The starting design was a 79-residue, three-helix minibinder aimed at a restriction endonuclease from Oxalobacteraceae.

Starting design: SDKFDQEFQDELDKIAKGASSEERSYIKAYKKIKKAIKKAIKKLEKEGSKEAKVEAEDLYFALPILHFFKEFIILIFEN

Target: MSLKKLRQLRRQAFEKQNHLCYYCKLPMWEQDQQQFARGQGVPARLVKYGRCTAEHLVARKDGGRDLPENIVAACLWCNASRHRGRQHCAPDPTAYKTRVSQLVGQGIWHPVIASKLARALT

The two are predicted to dock like this:
């Protein structure tokens, strides 16, 4: 297993997903954070949450492998929120995707959305 | 996981340093609520029942939602 292979799998997923997060469907960036910040109209401190990451549908700690069927492209926000600080396995990826989609539809999930909402109200 | 949280804390501390009294009050409340949610999750996971695990999962989602509202409020003050 190599970082080069994982990066290739992430890039393949990123392209297949039209540069949109697997879970929240918001745009992601791989390289150019400044272009992303300008394009999305967000402050520099929030740009990191749109960074494209390799998301393991089955987490490595749960036996997930670096294979095309187990790797999707997810933004840092969705990836971290699914995995961080949990004592048990990460939530089922389909259930997580459904719940994230509901929250995005309500406009209350992603810091980039918070930024757009704040600008609209001010 | 802990590194991700530490980056959030460092960012909040920077913002609070330059913030108005009103902004500092909101940031303080956010930190207090976040701490309470994390404490509740820890308690529920220690209990370990099916019901406690379901409730803990809902609280895990409350953390990013709380962060969303914190960012929204800070951006209102910045504009």
């Amino acid at each position: 297993m190599s970082l080069k292979k994982l990066r290739q799998l992430r890039r393949q997923a990123f392209e297949k997903q039209n540069h949109l997060c697997y879970y929240c469907k918001l745009p992601m960036w791989e390289q150019d954070q400044q272009q992303f910040a300008r394009g999305q109209g967000v402050p520099a401190r929030l740009v990191k949450y749109g960074r494209c990451t390799a998301e393991h549908l089955v987490a490595r700690k749960d036996g997930g492998r670096d294979l095309p069927e187990n790797i999707v492209a997810a933004c840092l926000w969705c990836n971290a929120s699914r995995h961080r600080g949990r004592q048990h396995c990460a939530p089922d990826p389909t259930a997580y995707k459904t719940r994230v989609s509901q929250l995005v539809g309500q406009g209350i999930w992603h810091p980039v959305i918070a930024s757009k909402l704040a600008r609209a109200l001010t | 996981s802990d590194k991700f949280d530490q980056e959030f804390q460092d960012e909040l501390d920077k913002i609070a340093k330059g913030a108005s009294s009103e902004e500092r009050s909101y940031i303080k409340a956010y930190k207090k609520i976040k701490k309470a949610i994390k404490k509740a999750i820890k308690k529920l996971e220690k209990e370990g029942s099916k019901e406690a695990k379901v409730e803990a999962e809902d609280l895990y989602f409350a953390l990013p939602i709380l962060h969303f509202f914190k960012e929204f409020i800070i951006l209102i003050f910045e504009n």

The binder's third helix lay along the target, with Phe61, Pro64 and Phe68 around target Trp109, and Phe72 and Leu75 against the target's C-terminal helix. Acidic side chains on the first and third helices paired with target Arg45, Lys48, Arg84, Arg86 and Arg99. All structures and binding outcomes here were computed, and none was measured.

## Design 1: E7D

When E7D was introduced, predicted binding held steady. Glu7, on the binder's first helix, only grazed target Lys48, and the shorter aspartate did the same with the same charge. The starting design remained the working design.

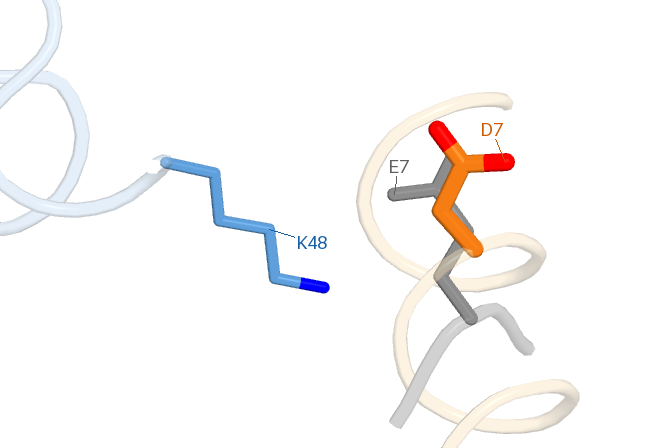
E7D beside target Lys48, with the old side chain gray, the new one orange and target residues blue. In every panel, a dashed line is a polar contact in that particular model; the description keeps to bonds found in a majority of the models.

## Design 2: F61L/E78D

F61L/E78D was evaluated next, and the result was a looser predicted binder than the working design. Phe61 had nestled among target Tyr96, Arg99, Leu103 and Trp109, while Glu78 formed a salt bridge with target Arg45. The variant could not be placed reliably. Leucine may have underfilled the aromatic site, or aspartate may have fallen short of the arginine. Neither was kept.

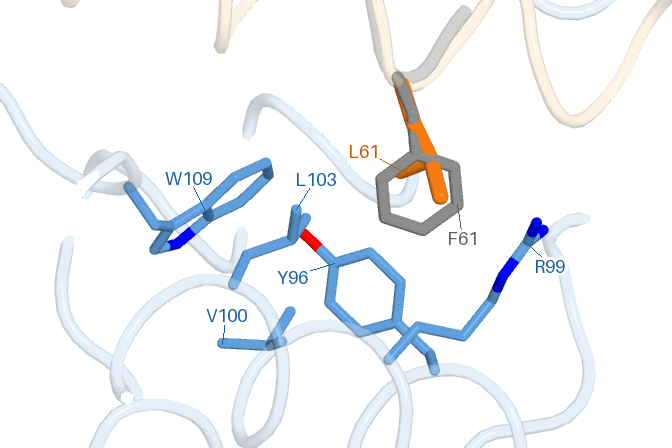
F61L among target Tyr96, Arg99, Val100, Leu103 and Trp109.

## Design 3: E45L/Y60Q/E71K

The model suggested that E45L/Y60Q/E71K left affinity far lower than before. Binder Glu45, on the second helix, had only brushed the target. Tyr60, however, had rested on target Gly85 and Arg86 and hydrogen-bonded to the Gly85 backbone, and Glu71 had paired with target Arg45. No dependable binding mode emerged, and the set was dropped. Putting lysine beside an arginine was a plausible cause, as was losing the tyrosine ring.

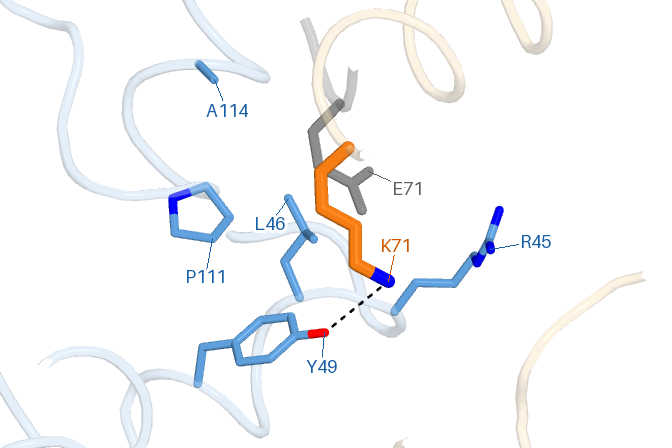
E71K near target Arg45, Leu46 and Tyr49.

## Design 4: H67Q

The change was H67Q, and its predicted effect was a tighter hold on the target. His67, in the third helix, had leaned against target Trp77. Glutamine preserved that contact and added a hydrogen bond to target Arg84, which its flexible amide was probably better placed to reach. Binder Phe8 also met target Arg84, Leu75 reached target Leu46, and Lys70 no longer sat close to the like-charged target Arg45, although Phe4 lost target Tyr49. This became the working design.

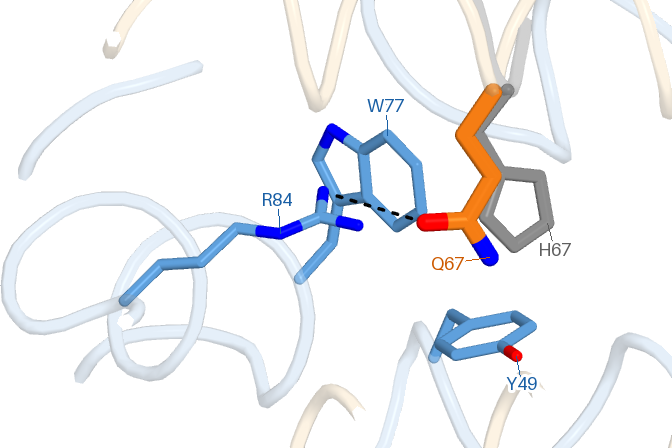
H67Q with target Tyr49, Trp77 and Arg84.

## Design 5: F68Y/F72K/L75E

Against the target, the F68Y/F72K/L75E form was predicted to perform far worse than the working design. Phe68 had sat against the target stretch from Gly107 to Ala114, Phe72 against target Leu117, Ala118 and Leu121, and Leu75 between target Pro43, Leu46 and Ala118. The variant's position was uncertain, and it was discarded. Adding a hydroxyl and two charges to this largely nonpolar surface probably made it costly to bury.

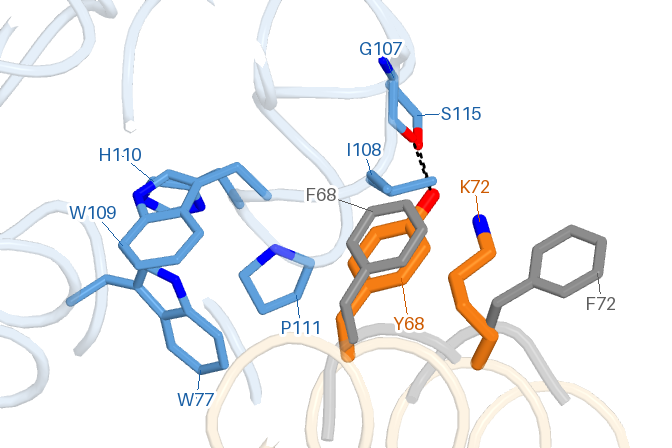
F68Y and F72K near target Trp77, Gly107 to Pro111, and Ser115.

## Design 6: D58S/E71L/F72L

With D58S/E71L/F72L introduced, modelled binding stayed about level. Ser58 gave up the aspartate's salt bridge to target Arg99. Leu71 lost the bridge to target Arg45 but lay against target Leu46, Pro111 and Ala114, while Leu72 traded target Leu121 for Ala114. New nonpolar contact may have offset the lost charge pairs, which evidently were not indispensable in this combination. The working design was unchanged.

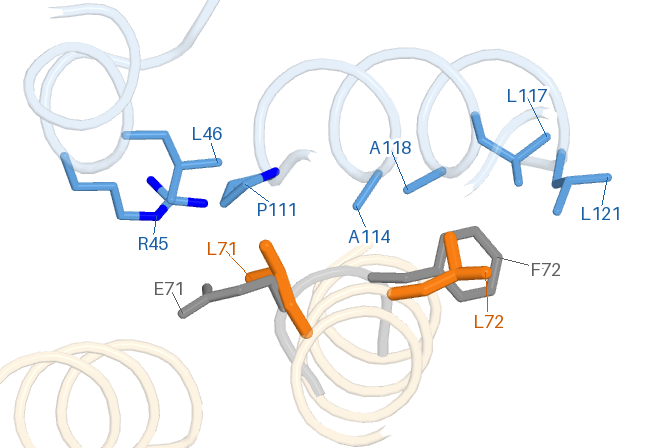
E71L and F72L with target Arg45, Leu46, Pro111, Ala114, Leu117, Ala118 and Leu121.

## Design 7: D2L/I65G

D2L/I65G, on evaluation, gave a much looser predicted binder than the working design. Asp2, near the binder's N-terminus, had hydrogen-bonded to the backbone of target Gly85, and Ile65 had touched target Leu103. The model found no trustworthy placement. Leucine cannot make that side-chain hydrogen bond, and glycine both removes a nonpolar side chain and tends to destabilize a helix, so either could have contributed. Both were set aside.

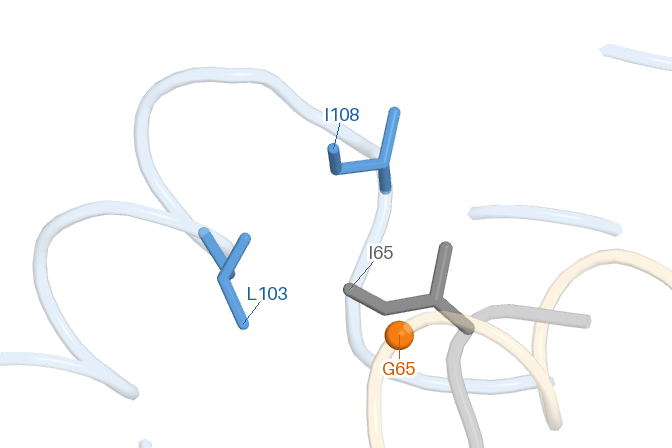
I65G opposite target Leu103 and Ile108.

## Design 8: Q9D/F72L

According to the model, Q9D/F72L raised affinity for the target. Binder position 9 made no lasting contact as either glutamine or aspartate. Leu72 again kept target Leu117 and Ala118 and exchanged Leu121 for Ala114, while binder Glu11 lost its bridge to target Arg45. Leucine may have fitted the helix surface more closely, or the added negative charge may have suited the basic target. F72L was never tested alone, so the credit could not be divided. Both were carried into the working design.

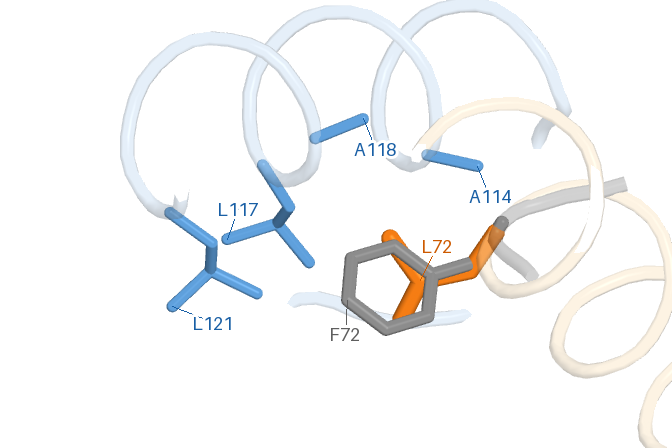
F72L against target Ala114, Leu117, Ala118 and Leu121.

## Design 9: D5E/E11Q/E71K

Here the change was D5E/E11Q/E71K, and the computed hold on the target was far looser. Asp5, Glu11 and Glu71 had formed salt bridges with target Arg84, Lys48 and Arg45, respectively. The substitutions lengthened the first, neutralized the second and reversed the charge of the third, and the variant could not be docked with confidence. Since leucine at 71 had been tolerated in design 6, any harm there more likely came from the positive charge than from the missing bridge. The set was rejected.

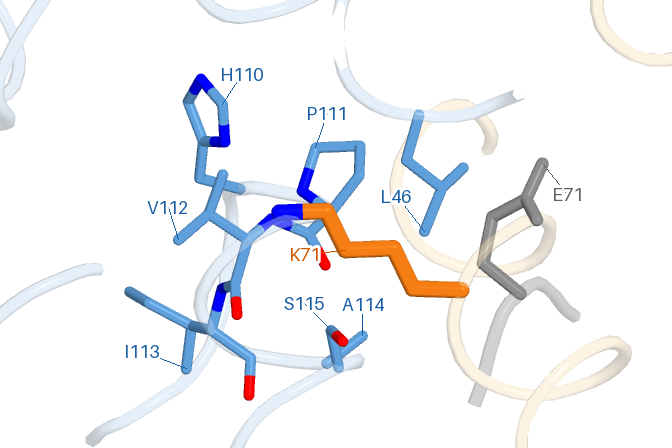
E71K, laid onto the earlier design's pose, near target Leu46 and His110 to Ser115.

## Design 10: L75F

In the predictions, the L75F form performed far worse against the target than the working design. Leu75 had fitted among target Pro43, Leu46, Ala114, Ser115 and Ala118. Phenylalanine reached target Arg119 but lost Leu46 and Ala114, and neighbouring binder Leu72 also lost Ala114. This single substitution suggested that a rigid ring was too bulky to settle where the branched side chain had. Leu75 stayed.

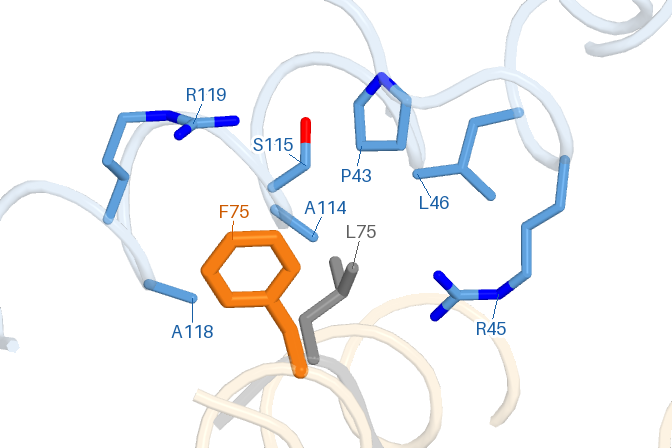
L75F among target Pro43, Arg45, Leu46, Ala114, Ser115, Ala118 and Arg119.

## Design 11: P64Y/F68M

Introducing P64Y/F68M gave much looser predicted binding. Pro64 had been tucked against target Trp77, Ser81 and Trp109. Tyrosine added hydrogen bonds to the target's Ser81 backbone and Arg86, but lost Trp77. Met68 kept most of the phenylalanine's partners, swapping target Ile113 for Pro111. Binder Gln67 also lost target Trp77, and Leu75 lost target Leu46 and Ala114, hinting that the helix had been nudged out of place despite the new hydrogen bonds. Neither substitution was retained.

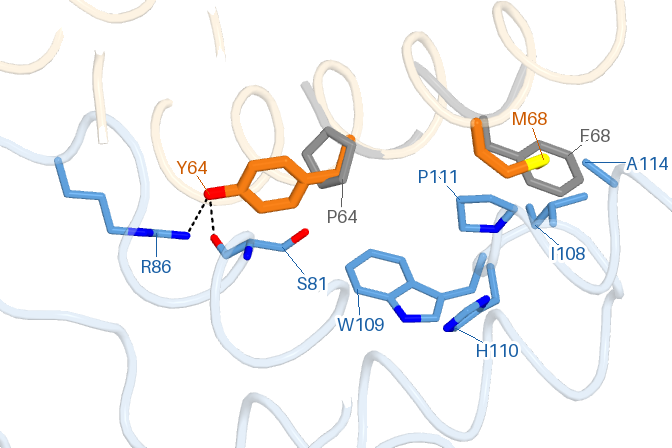
P64Y and F68M with target Ser81, Arg86, Ile108 to Pro111, and Ala114.

## Design 12: G18S

Evaluation of G18S predicted a binder about as tight as the working design. Position 18, on the binder's first helix, had no persistent contact with the target as glycine or serine, which fitted the lack of effect. Glycine was kept.

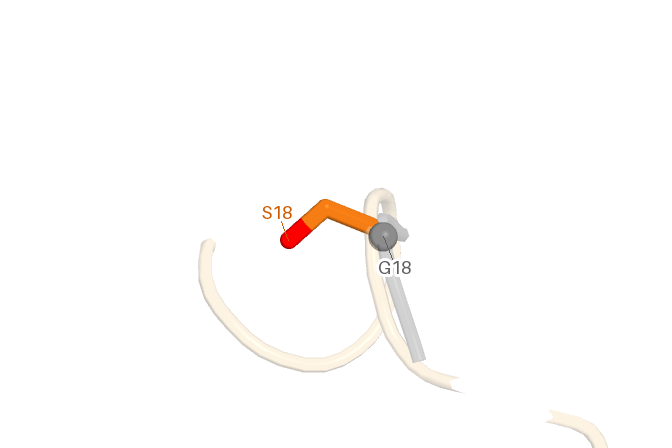
G18S, with no target residue close enough to be drawn.

## Design 13: Q67N/F68Y/E71F

The model indicated that Q67N/F68Y/E71F left affinity far below that of the working design. The shorter Asn67 still touched target Trp77 but lost the hydrogen bond to target Arg84. Tyr68 bonded to the target's Gly107 backbone and lost Ile113. Phe71 exchanged the bridge to target Arg45 for contact with target Leu46, Tyr49, Trp77 and Pro111. The lost polar links or crowding by larger side chains may have outweighed these gains, and the set was dropped.

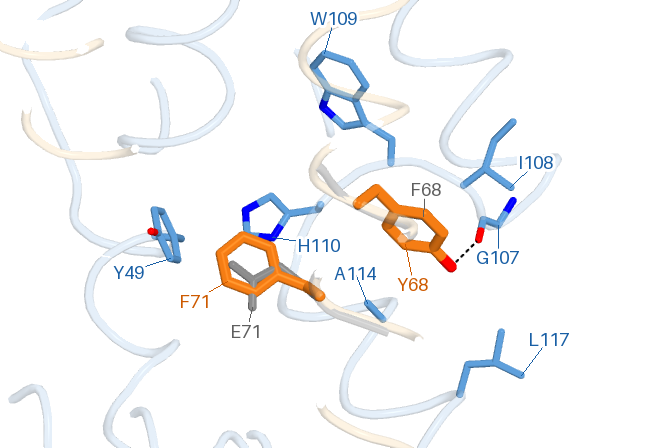
F68Y and E71F with target Tyr49, Gly107 to His110, Ala114 and Leu117.

## Design 14: D2W/D58W/Y60E

The next change was D2W/D58W/Y60E, and the modelled hold became far looser. Trp2 lay against target Arg84 instead of bonding to the Gly85 backbone, and Trp58 touched target Arg99 without the former salt bridge. Glu60 left target Gly85 and Arg86 to pair with Arg84 and hydrogen-bond to His88. Meanwhile, binder Glu57 lost its bridge to target Arg86, and Gln67 its bond to target Arg84. The new contacts seemed to displace a more favorable network around this loop. None of the substitutions was kept.

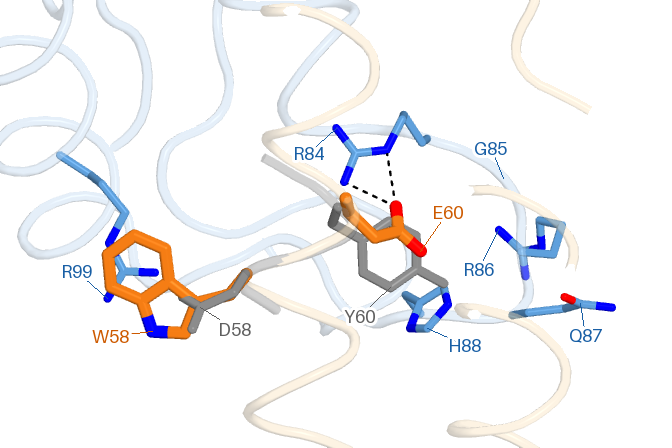
D58W and Y60E beside target Arg84 to His88, and Arg99.

## Design 15: Y60F/F68Y/L72F

The Y60F/F68Y/L72F form was computed to perform far worse than the working design. It removed a hydroxyl from the ring beside target Gly85 and Arg86, added one to the ring beside target Trp109, and restored the original Phe72. No reliable complex was obtained, so contacts could not explain the drop, and the variant was abandoned. F68Y had appeared in designs 5 and 13 too, making it a suspect, though it was never isolated.

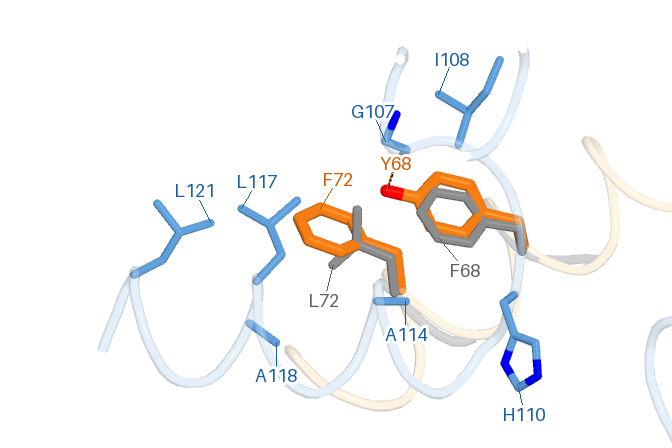
F68Y and L72F near target Gly107, Ile108, His110, Ala114, Leu117, Ala118 and Leu121.

## Design 16: K3E/R24K/K70M

When K3E/R24K/K70M was introduced, predicted binding became much tighter. These positions, one on each binder helix, made no sustained target contact before or after. Elsewhere, binder Tyr30 gained a hydrogen bond to target Arg84, and Glu71 gained one to target Tyr49. Direct contacts at the substituted sites did not explain the gain. A more negative binder may have better complemented the arginine-rich site, or the helices may have settled slightly differently. All three were carried forward.

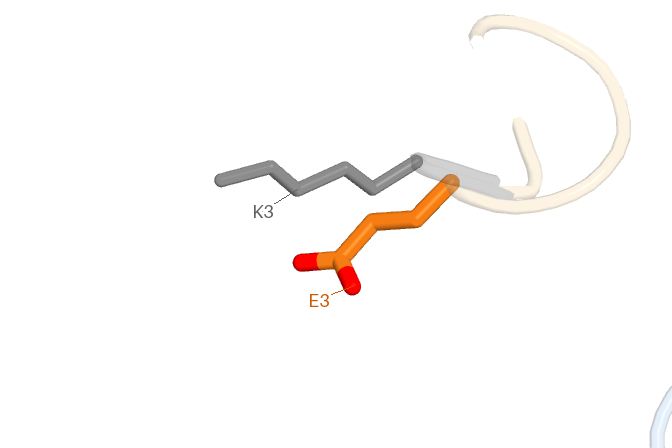
K3E, with no target residue close enough to be drawn.

## The resulting binder

Design 16 was the best overall, carrying K3E/Q9D/R24K/H67Q/K70M/F72L. Its interface was confidently modelled, and its predicted binding was far better than that of the starting design.

Final sequence: SDEFDQEFDDELDKIAKGASSEEKSYIKAYKKIKKAIKKAIKKLEKEGSKEAKVEAEDLYFALPILQFFMELIILIFEN

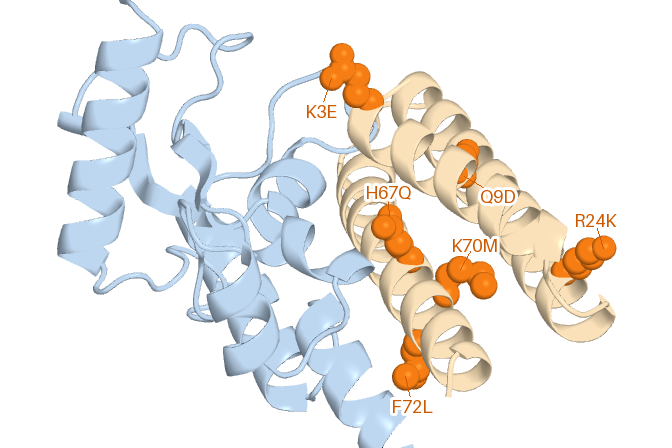
The final complex, with the target pale blue, the binder pale orange and side chains that differ from the start as orange spheres.

## What the target wanted

The predictions favored a closely fitting nonpolar face on the binder's third helix. Phe61, compact Pro64 and Phe68 surrounded target Trp109, Ile65 met target Leu103, and Leu72 and Leu75 covered target Ala114 and Ala118. Beside this face, they favored glutamine at 67, long enough to reach target Arg84 while touching Trp77. Binder Tyr60 covered the target loop at Gly85 and Arg86, and Phe4 added contact around target Trp77.

Around the rim, the predictions favored acidic partners for the target's basic residues: Asp5 for Arg84, Glu11 for Lys48, Glu57 for Arg86, Asp58 for Arg99, and Glu71 and Glu78 for Arg45. Some of these bridges could be traded away, and less positive charge outside the interface accompanied improvement.

The clearest thing to avoid was phenylalanine at binder position 75. Lysine at 71, tyrosine at 64 or 68, glycine at 65, charges at 72 and 75, and replacements for Phe61 or Tyr60 were also disfavored, though only in combination with other substitutions. New hydrogen bonds often failed to pay off when the existing fit was disturbed.